Biochemist: The target is a DUF4258 domain-containing protein from Candidatus Levybacteria.

Target sequence: MVSSSIVWTNHALLRLRARKLSRQIVEEAVLAPDKTLVNKKGSTEYHKIVKNQTIVAVVKKNEKGEGVVVSAWCNPPNPGTRDFRQKKRYYQMQNASFAKKLWLTFLDQIGL

Starting nanobody, numbered sequentially: QVQLQESGGGLVMTGGSLRLSCAVSGRIDSLYAVAWFRQAPGKEREFVSGMLVAVNVKYSADSVKDRFTISRDKTKNTVYLQMNSLKPEDTAVYYCAATTKPFQRRGFSPEEYDYWGQGTQVTVSS

Computed backbone of the complex, before any changes:
Amino acid sequence: MVSSSIVWTNHALLRLRARKLSRQIVEEAVLAPDKTLVNKKGSTEYHKIVKNQTIVAVVKKNEKGEGVVVSAWCNPPNPGTRDFRQKKRYYQMQNASFAKKLWLTFLDQIGL
Amino acid sequence: QVQLQESGGGLVMTGGSLRLSCAVSGRIDSLYAVAWFRQAPGKEREFVSGMLVAVNVKYSADSVKDRFTISRDKTKNTVYLQMNSLKPEDTAVYYCAATTKPFQRRGFSPEEYDYWGQGTQVTVSS
Repeated sequence: MVSSSIVWTNHALLRLRARKLSRQIVEEAVLAPDKTLVNKKGSTEYHKIVKNQTIVAVVKKNEKGEGVVVSAWCNPPNPGTRDFRQKKRYYQMQNASFAKKLWLTFLDQIGL
Repeated sequence: QVQLQESGGGLVMTGGSLRLSCAVSGRIDSLYAVAWFRQAPGKEREFVSGMLVAVNVKYSADSVKDRFTISRDKTKNTVYLQMNSLKPEDTAVYYCAATTKPFQRRGFSPEEYDYWGQGTQVTVSS
């Protein structure tokens, strides 16, 4: 069993809950990634494949030099999350007729 | 090429403290990870504590997490292991290890580390 010094802000934890991701799986992605890369903002991204999902964590150092997870998500998104609903709507629009596109646009405007 | 040299081992009483040092011949910031491993007689080498250098994320075996702390001093180009509340079962040869490459699997597996020191003996007496 291994423990880590990863720092979490309240904001990052709230976003993690909204995405239905556990802190533990994100920390596993940082400590045992399948792939790492530096993104366009110069931050390190840690990617880990778990079952049929890729977990992504972005880590930066804070002013105290501590490693902080500043962002984390999964692809595909978990069901029951905003990311999941937005991805579903995107595919609906890709194959929609003109009339269907108008209807889907209306639903987006009223939160459906 | 990275060369590692441990120092600071010795004999200490149960409950005592000791700080190990690992001098690094290259720049510490060029390393992906550094770690401490230990090996007791007749046992396999086991992970103690490590650090992802670029992001300063530390990770430790649960058996030592409340007692041992990995750290570094950029100015002295040295990695440390602070060991507190030492127990007889901590008796082992302690090795400093490092890699310049991202892990393929796990940062607590010895196979992930390309560079090793020669070790320093720590003996904890009753």

Structural biologist: Every structure and binding effect here is a computational prediction, not an experimental measurement.

Biochemist: If a candidate with Y32M and N56D were built, would it beat the starting design?

Structural biologist: Probably not; it is predicted to fall far short, with no reliable placement on the target. Binder N56, in CDR2, lies against target K61 and hydrogen-bonds to the G65 backbone, while Y32, in CDR1, only brushes the surface. Aspartate might suit a nearby lysine, but it lacks asparagine's hydrogen-bond donor. Either substitution could be responsible.

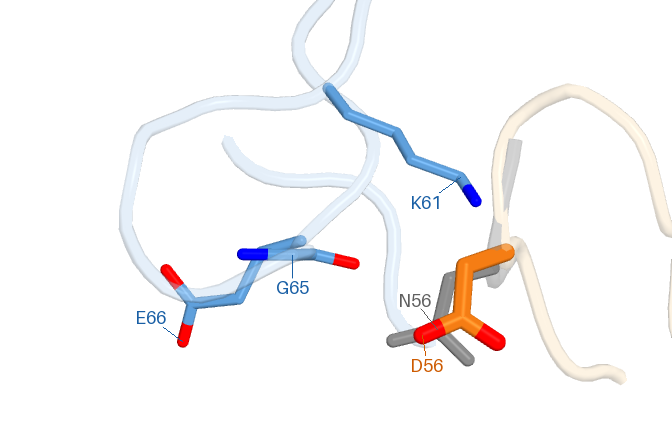
N56D beside target K61, G65 and E66, with the old side chain gray, the new one orange and target residues blue. Dashes in these pictures mark polar contacts in a single prediction; the text goes by what most predictions agree on, which may be fewer bonds.

Biochemist: Say whether A54Q with F108Y raises binding.

Structural biologist: It doesn't; predicted binding is flat. Position 54, in CDR2, grazes target K61 with either side chain. In CDR3, tyrosine rests on target V2 as phenylalanine does. Binder G107 gains a backbone hydrogen bond to target L31, without evident benefit. The starting design remains the template.

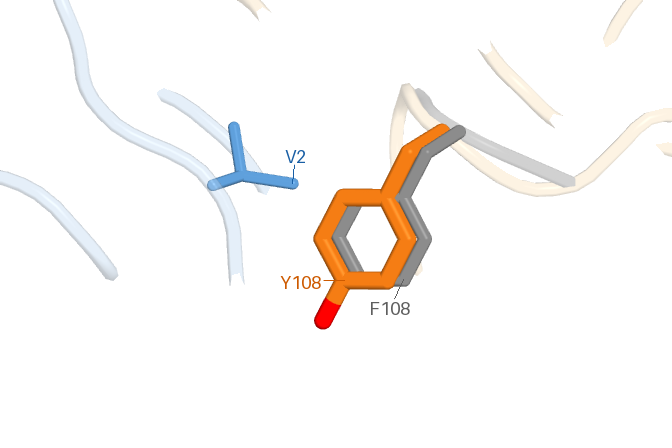
F108Y beside target V2.

Biochemist: What is your best estimate for A54M with F108I: stronger, weaker or preserved binding?

Structural biologist: Preserved, by this estimate. Methionine also just skims target K61. The smaller isoleucine hardly reaches target V2, and binder F47 loses its contact there too. I infer that close packing around V2 is not essential. The template stays.

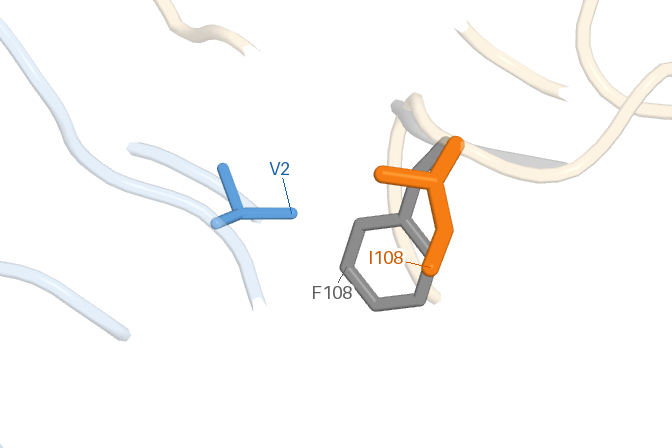
F108I beside target V2.

Biochemist: How does binding shift, if at all, with V57Q and Y59S?

Structural biologist: It shifts sharply downward in the prediction, and no dependable complex emerges. Both positions are in CDR2: V57 sits against target I6 and G67, and Y59 covers target V2, S4 and L31. Putting polar glutamine and small serine there plausibly strips away hydrophobic packing, though I can't apportion the loss.

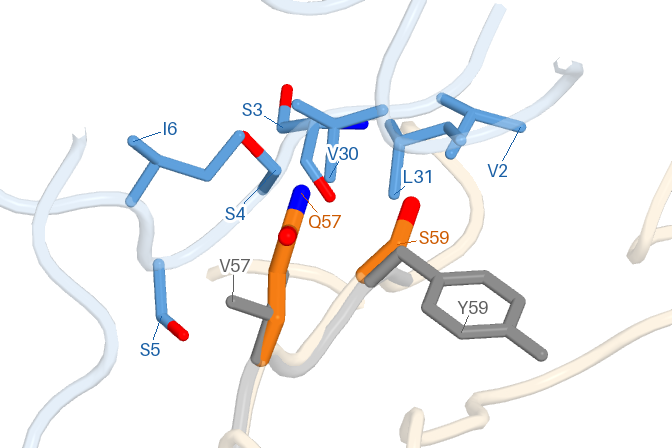
V57Q and Y59S laid onto the template's pose, near target V2 through I6, V30 and L31.

Biochemist: Would N56W bind better or worse than the template?

Structural biologist: Worse, as modelled. Tryptophan touches target K61 and G65 but drops the hydrogen bond to the G65 backbone. Elsewhere, binder L52 meets target L31, binder R106 forms a salt bridge with target E28, and binder R72 no longer sits close to the like-charged K61. Those apparent gains don't compensate, suggesting that asparagine's compact, bonded fit matters.

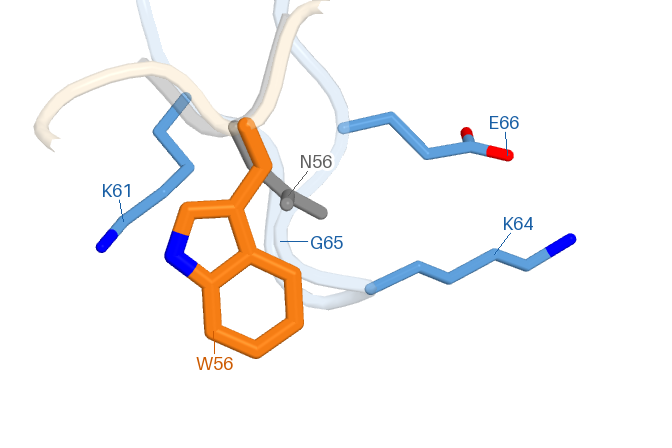
N56W among target K61, K64, G65 and E66.

Biochemist: Would a candidate carrying K58R and Y59R outdo the template?

Structural biologist: Probably not; it is expected to do far worse, and its position on the target is uncertain. Binder K58 bonds to target S5 through its backbone, which arginine could also do. I suspect Y59R more, since it brings a charge to hydrophobic target V2 and L31, but the pair doesn't separate them.

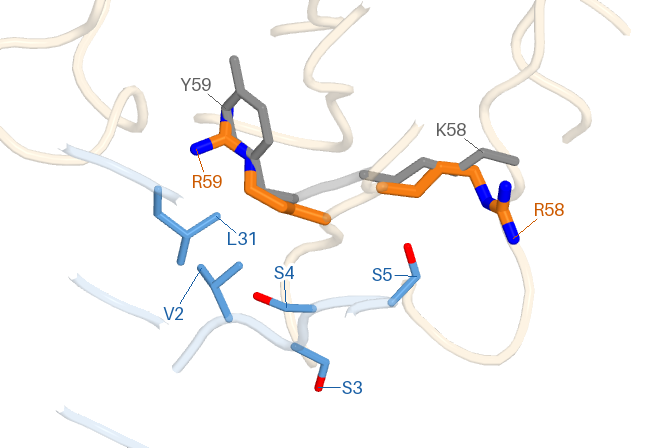
K58R and Y59R near target V2 through S5 and L31.

Biochemist: Tell me whether L52I with R106W raises binding.

Structural biologist: It doesn't; it greatly lowers predicted binding, leaving no trustworthy pose. Binder L52, in CDR2, lightly touches target V30, L31 and Y46, and R106, in CDR3, grazes target A32. Such faint contacts don't explain the loss. Different branching or a bulky ring might disturb the loops themselves.

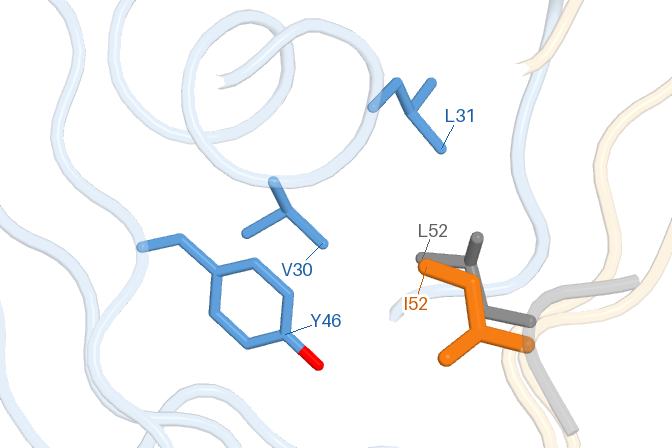
L52I near target V30, L31 and Y46.

Biochemist: By your estimate, do P102L and Y113L strengthen, weaken or preserve binding?

Structural biologist: They strengthen it, by this estimate. Both are in CDR3. Where proline only brushes target T36, leucine lies against target K35, and position 113 has no consistent contact before or after. Binder F103 settles onto target L31 and A32, and F108 trades V2 for L31. The loop may be better seated, though neither substitution can claim the credit. This becomes the template.

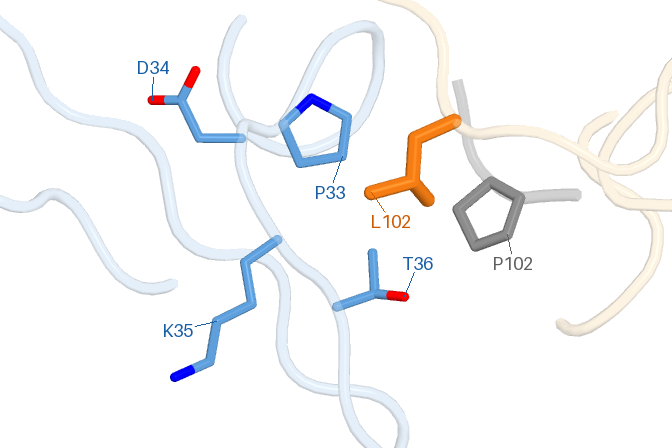
P102L beside target P33, D34, K35 and T36.

Biochemist: Which way, if any, does binding move with Y32R and L102P?

Structural biologist: Steeply downward, in the prediction, with no convincing pose. Binder Y32 skirts a largely hydrophobic patch of target V30, L31, P33 and Y46, where arginine may be unwelcome. Proline replaces the leucine that meets target K35, but the starting design docks with proline there, so I lean toward Y32R as the cause.

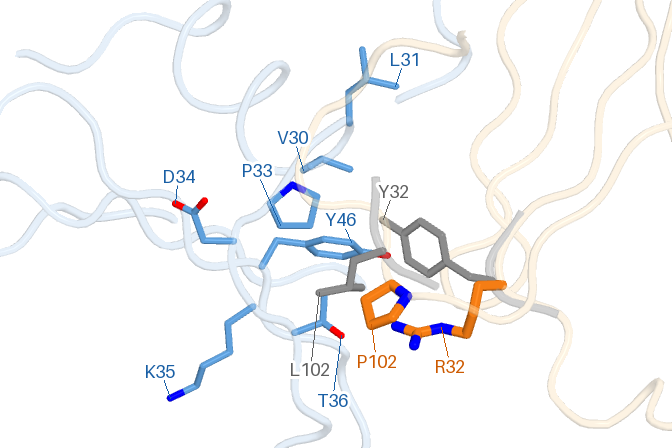
Y32R and L102P laid onto the template's pose, near target V30 through T36 and Y46.

Biochemist: Would K58T with F103L bind better or worse than the template?

Structural biologist: Neither; it is predicted to be about the same. Threonine keeps the backbone bonds to target S5 and adds one from its side chain, and binder Y59 gains hydrogen bonds to the backbone of target E27 and L31. Leucine at 103, however, only skims target L31, A32 and P33. Gains and losses may cancel, and neither substitution is kept.

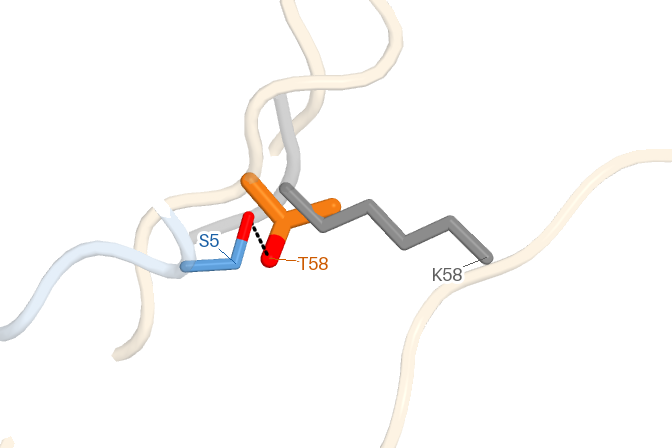
K58T beside target S5.

Biochemist: Suppose Y59L were built. Would it beat the template?

Structural biologist: Probably not; the modelled binding is far weaker. Leucine still contacts target S4 and L31, and adds V2. Around it, binder L52 moves from target V30 to Y46, while binder V55 loses Y46 and L102 loses K35. This substitution stands alone, so hydrophobicity at 59 seems insufficient; tyrosine's flat ring or hydroxyl may be needed.

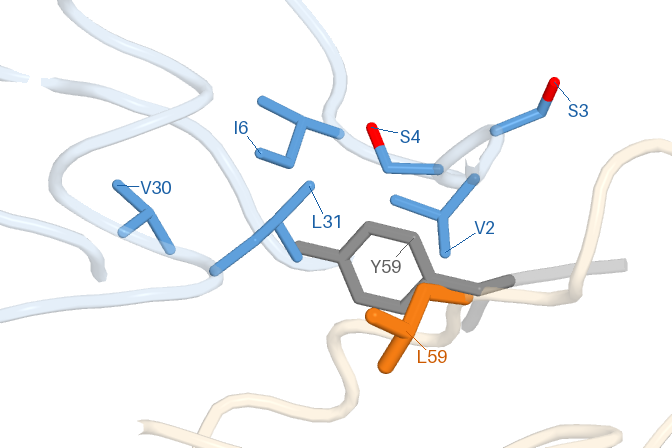
Y59L among target V2, S3, S4, I6, V30 and L31.

Biochemist: Say whether V57I raises binding.

Structural biologist: It does, in the prediction. Isoleucine meets the same partners as valine, target I6 and G67. It keeps the branched shape that suits an extended backbone and adds a carbon, which presumably fills the hydrophobic space more snugly. I57 is carried into the template.

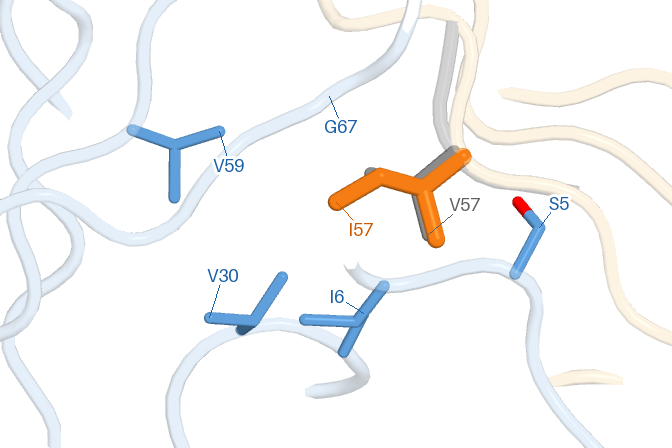
V57I among target S5, I6, V30, V59 and G67.

Biochemist: Could you estimate what T100S with L102P does to binding?

Structural biologist: It strengthens it, by this estimate. Position 100, in CDR3, has no lasting target contact either way. Proline rests on target T36 in place of leucine's K35 contact, binder F103 sits on target P33, and binder R105 gains a backbone hydrogen bond to P33. Binder L52 shifts from target V30 to Y46, while V55 loses Y46 and Y59 loses V2. The pair may reshape CDR3 favorably, and both enter the template. So proline is acceptable here, which adds to my suspicion of Y32R earlier.

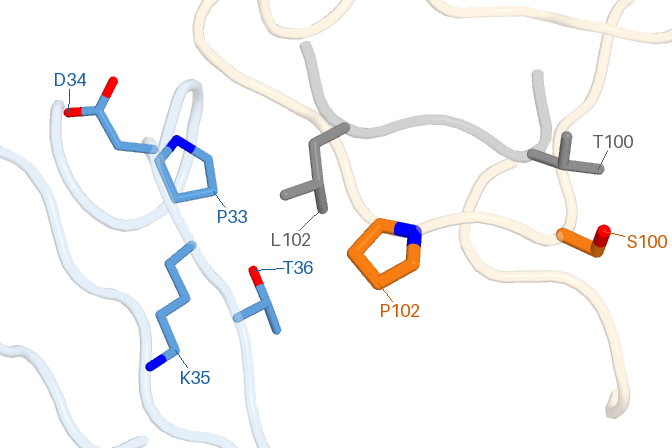
L102P and T100S, with target P33, D34, K35 and T36.

Biochemist: Does binding shift with A54G and R105Y?

Structural biologist: It shifts far downward, as computed. Glycine still grazes target K61, but tyrosine at 105 loses the backbone bond to target P33 and merely brushes A32. Binder F103 slips from P33 to A32, and L52 returns from target Y46 to V30. CDR3 may be unseated, or glycine may loosen CDR2; I can't distinguish the two.

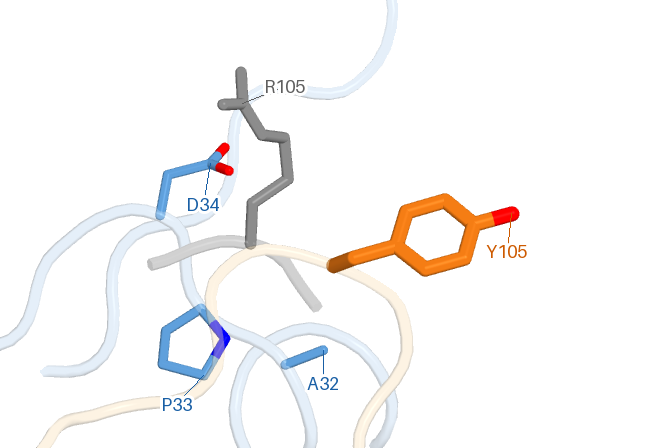
R105Y beside target A32, P33 and D34.

Biochemist: Would L52E with F103E bind better or worse than the template?

Structural biologist: Much worse, by prediction, and it finds no credible pose. Binder L52 leans on target Y46, and F103 on target P33. Glutamates would put negative charges against these rings, probably losing hydrophobic contact while paying to shed water.

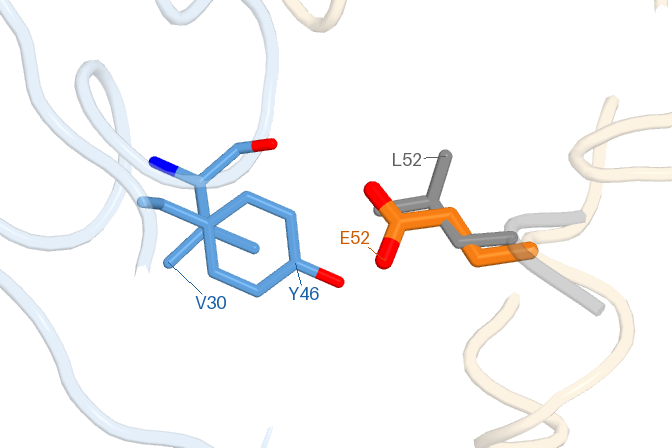
L52E laid onto the template's pose, near target V30 and Y46.

Biochemist: Would a candidate with Y32N and N56S improve on the template?

Structural biologist: Probably not; it is expected to fall well short, without a reliable binding position. Serine may be too short to reproduce N56's bond to target G65. Asparagine removes the ring that brushes target P33, T36 and Y46. Each candidate replacing Y32 loses its pose, but each also carries another substitution.

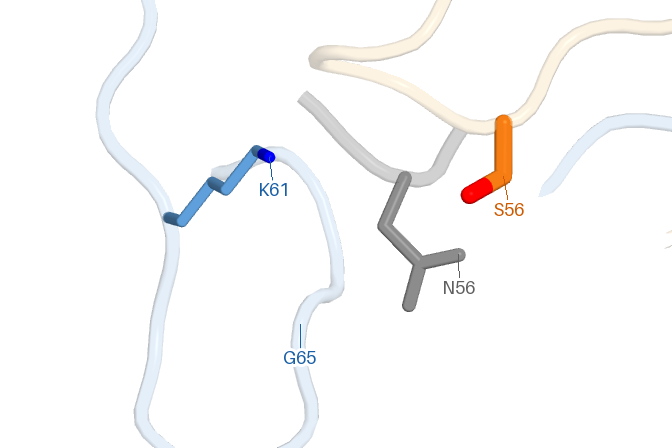
N56S beside target K61 and G65.

Biochemist: Tell me whether N56P with Y59W raises binding.

Structural biologist: It doesn't; predicted binding drops greatly. Proline touches target K61, G65, E66 and G67, but the G65 hydrogen bond disappears, as does binder V55's backbone bond to G67. Tryptophan covers target V2, S4 and L31. Binder I57 and F103 gain contacts, while P102 loses target T36. Proline may distort CDR2, and tryptophan may be too large, so broader contact need not mean a better fit.

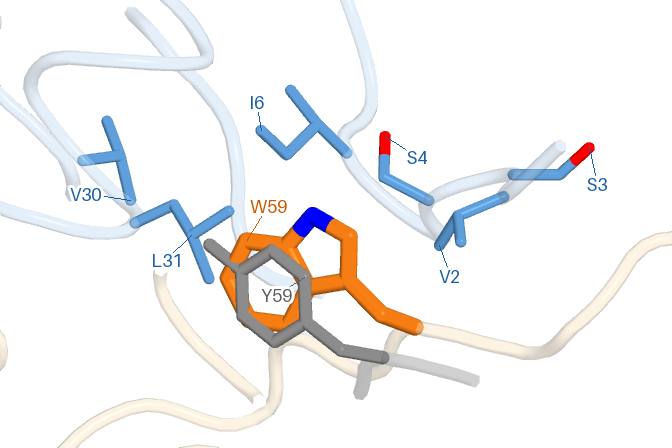
Y59W among target V2, S3, S4, I6, V30 and L31.

Biochemist: Which design is best overall?

Structural biologist: The template carrying V57I, T100S and Y113L, with position 102 back at proline. It is predicted to bind far better than the start, and its modelled interface is confident.

Final sequence: QVQLQESGGGLVMTGGSLRLSCAVSGRIDSLYAVAWFRQAPGKEREFVSGMLVAVNIKYSADSVKDRFTISRDKTKNTVYLQMNSLKPEDTAVYYCAATSKPFQRRGFSPEELDYWGQGTQVTVSS

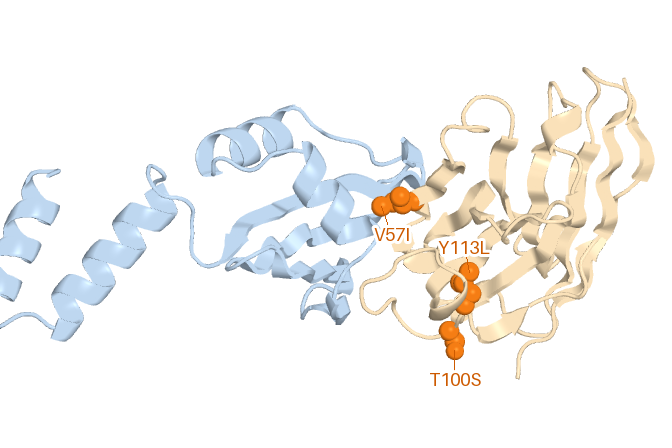
The final complex, target pale blue and binder pale orange, with side chains that differ from the start as orange spheres.

Biochemist: What does this target want from a binder?

Structural biologist: The predictions favor CDR2 and the adjoining framework running along the target's N-terminal strand. Binder K58, S60 and D62 form backbone bonds with target S5, S3 and M1, and V55 does so with G67. Among side chains, they favor isoleucine at 57 against target I6, tyrosine at 59 over S4 and L31, and asparagine at 56 for the G65 backbone.

Nearby, they favor leucine at 52 against target Y46, and a CDR3 that places P102 on T36 and both F103 and the R105 backbone at P33. S100 and L113 belong to improved candidates, but any effect is probably indirect. Positions 58 and 108 look more forgiving, and 54 accepts glutamine or methionine.

They argue against replacing N56 or Y59 and, less certainly because those substitutions come in pairs, against changing Y32, L52 or R105, or putting polar or charged side chains on the hydrophobic contacts.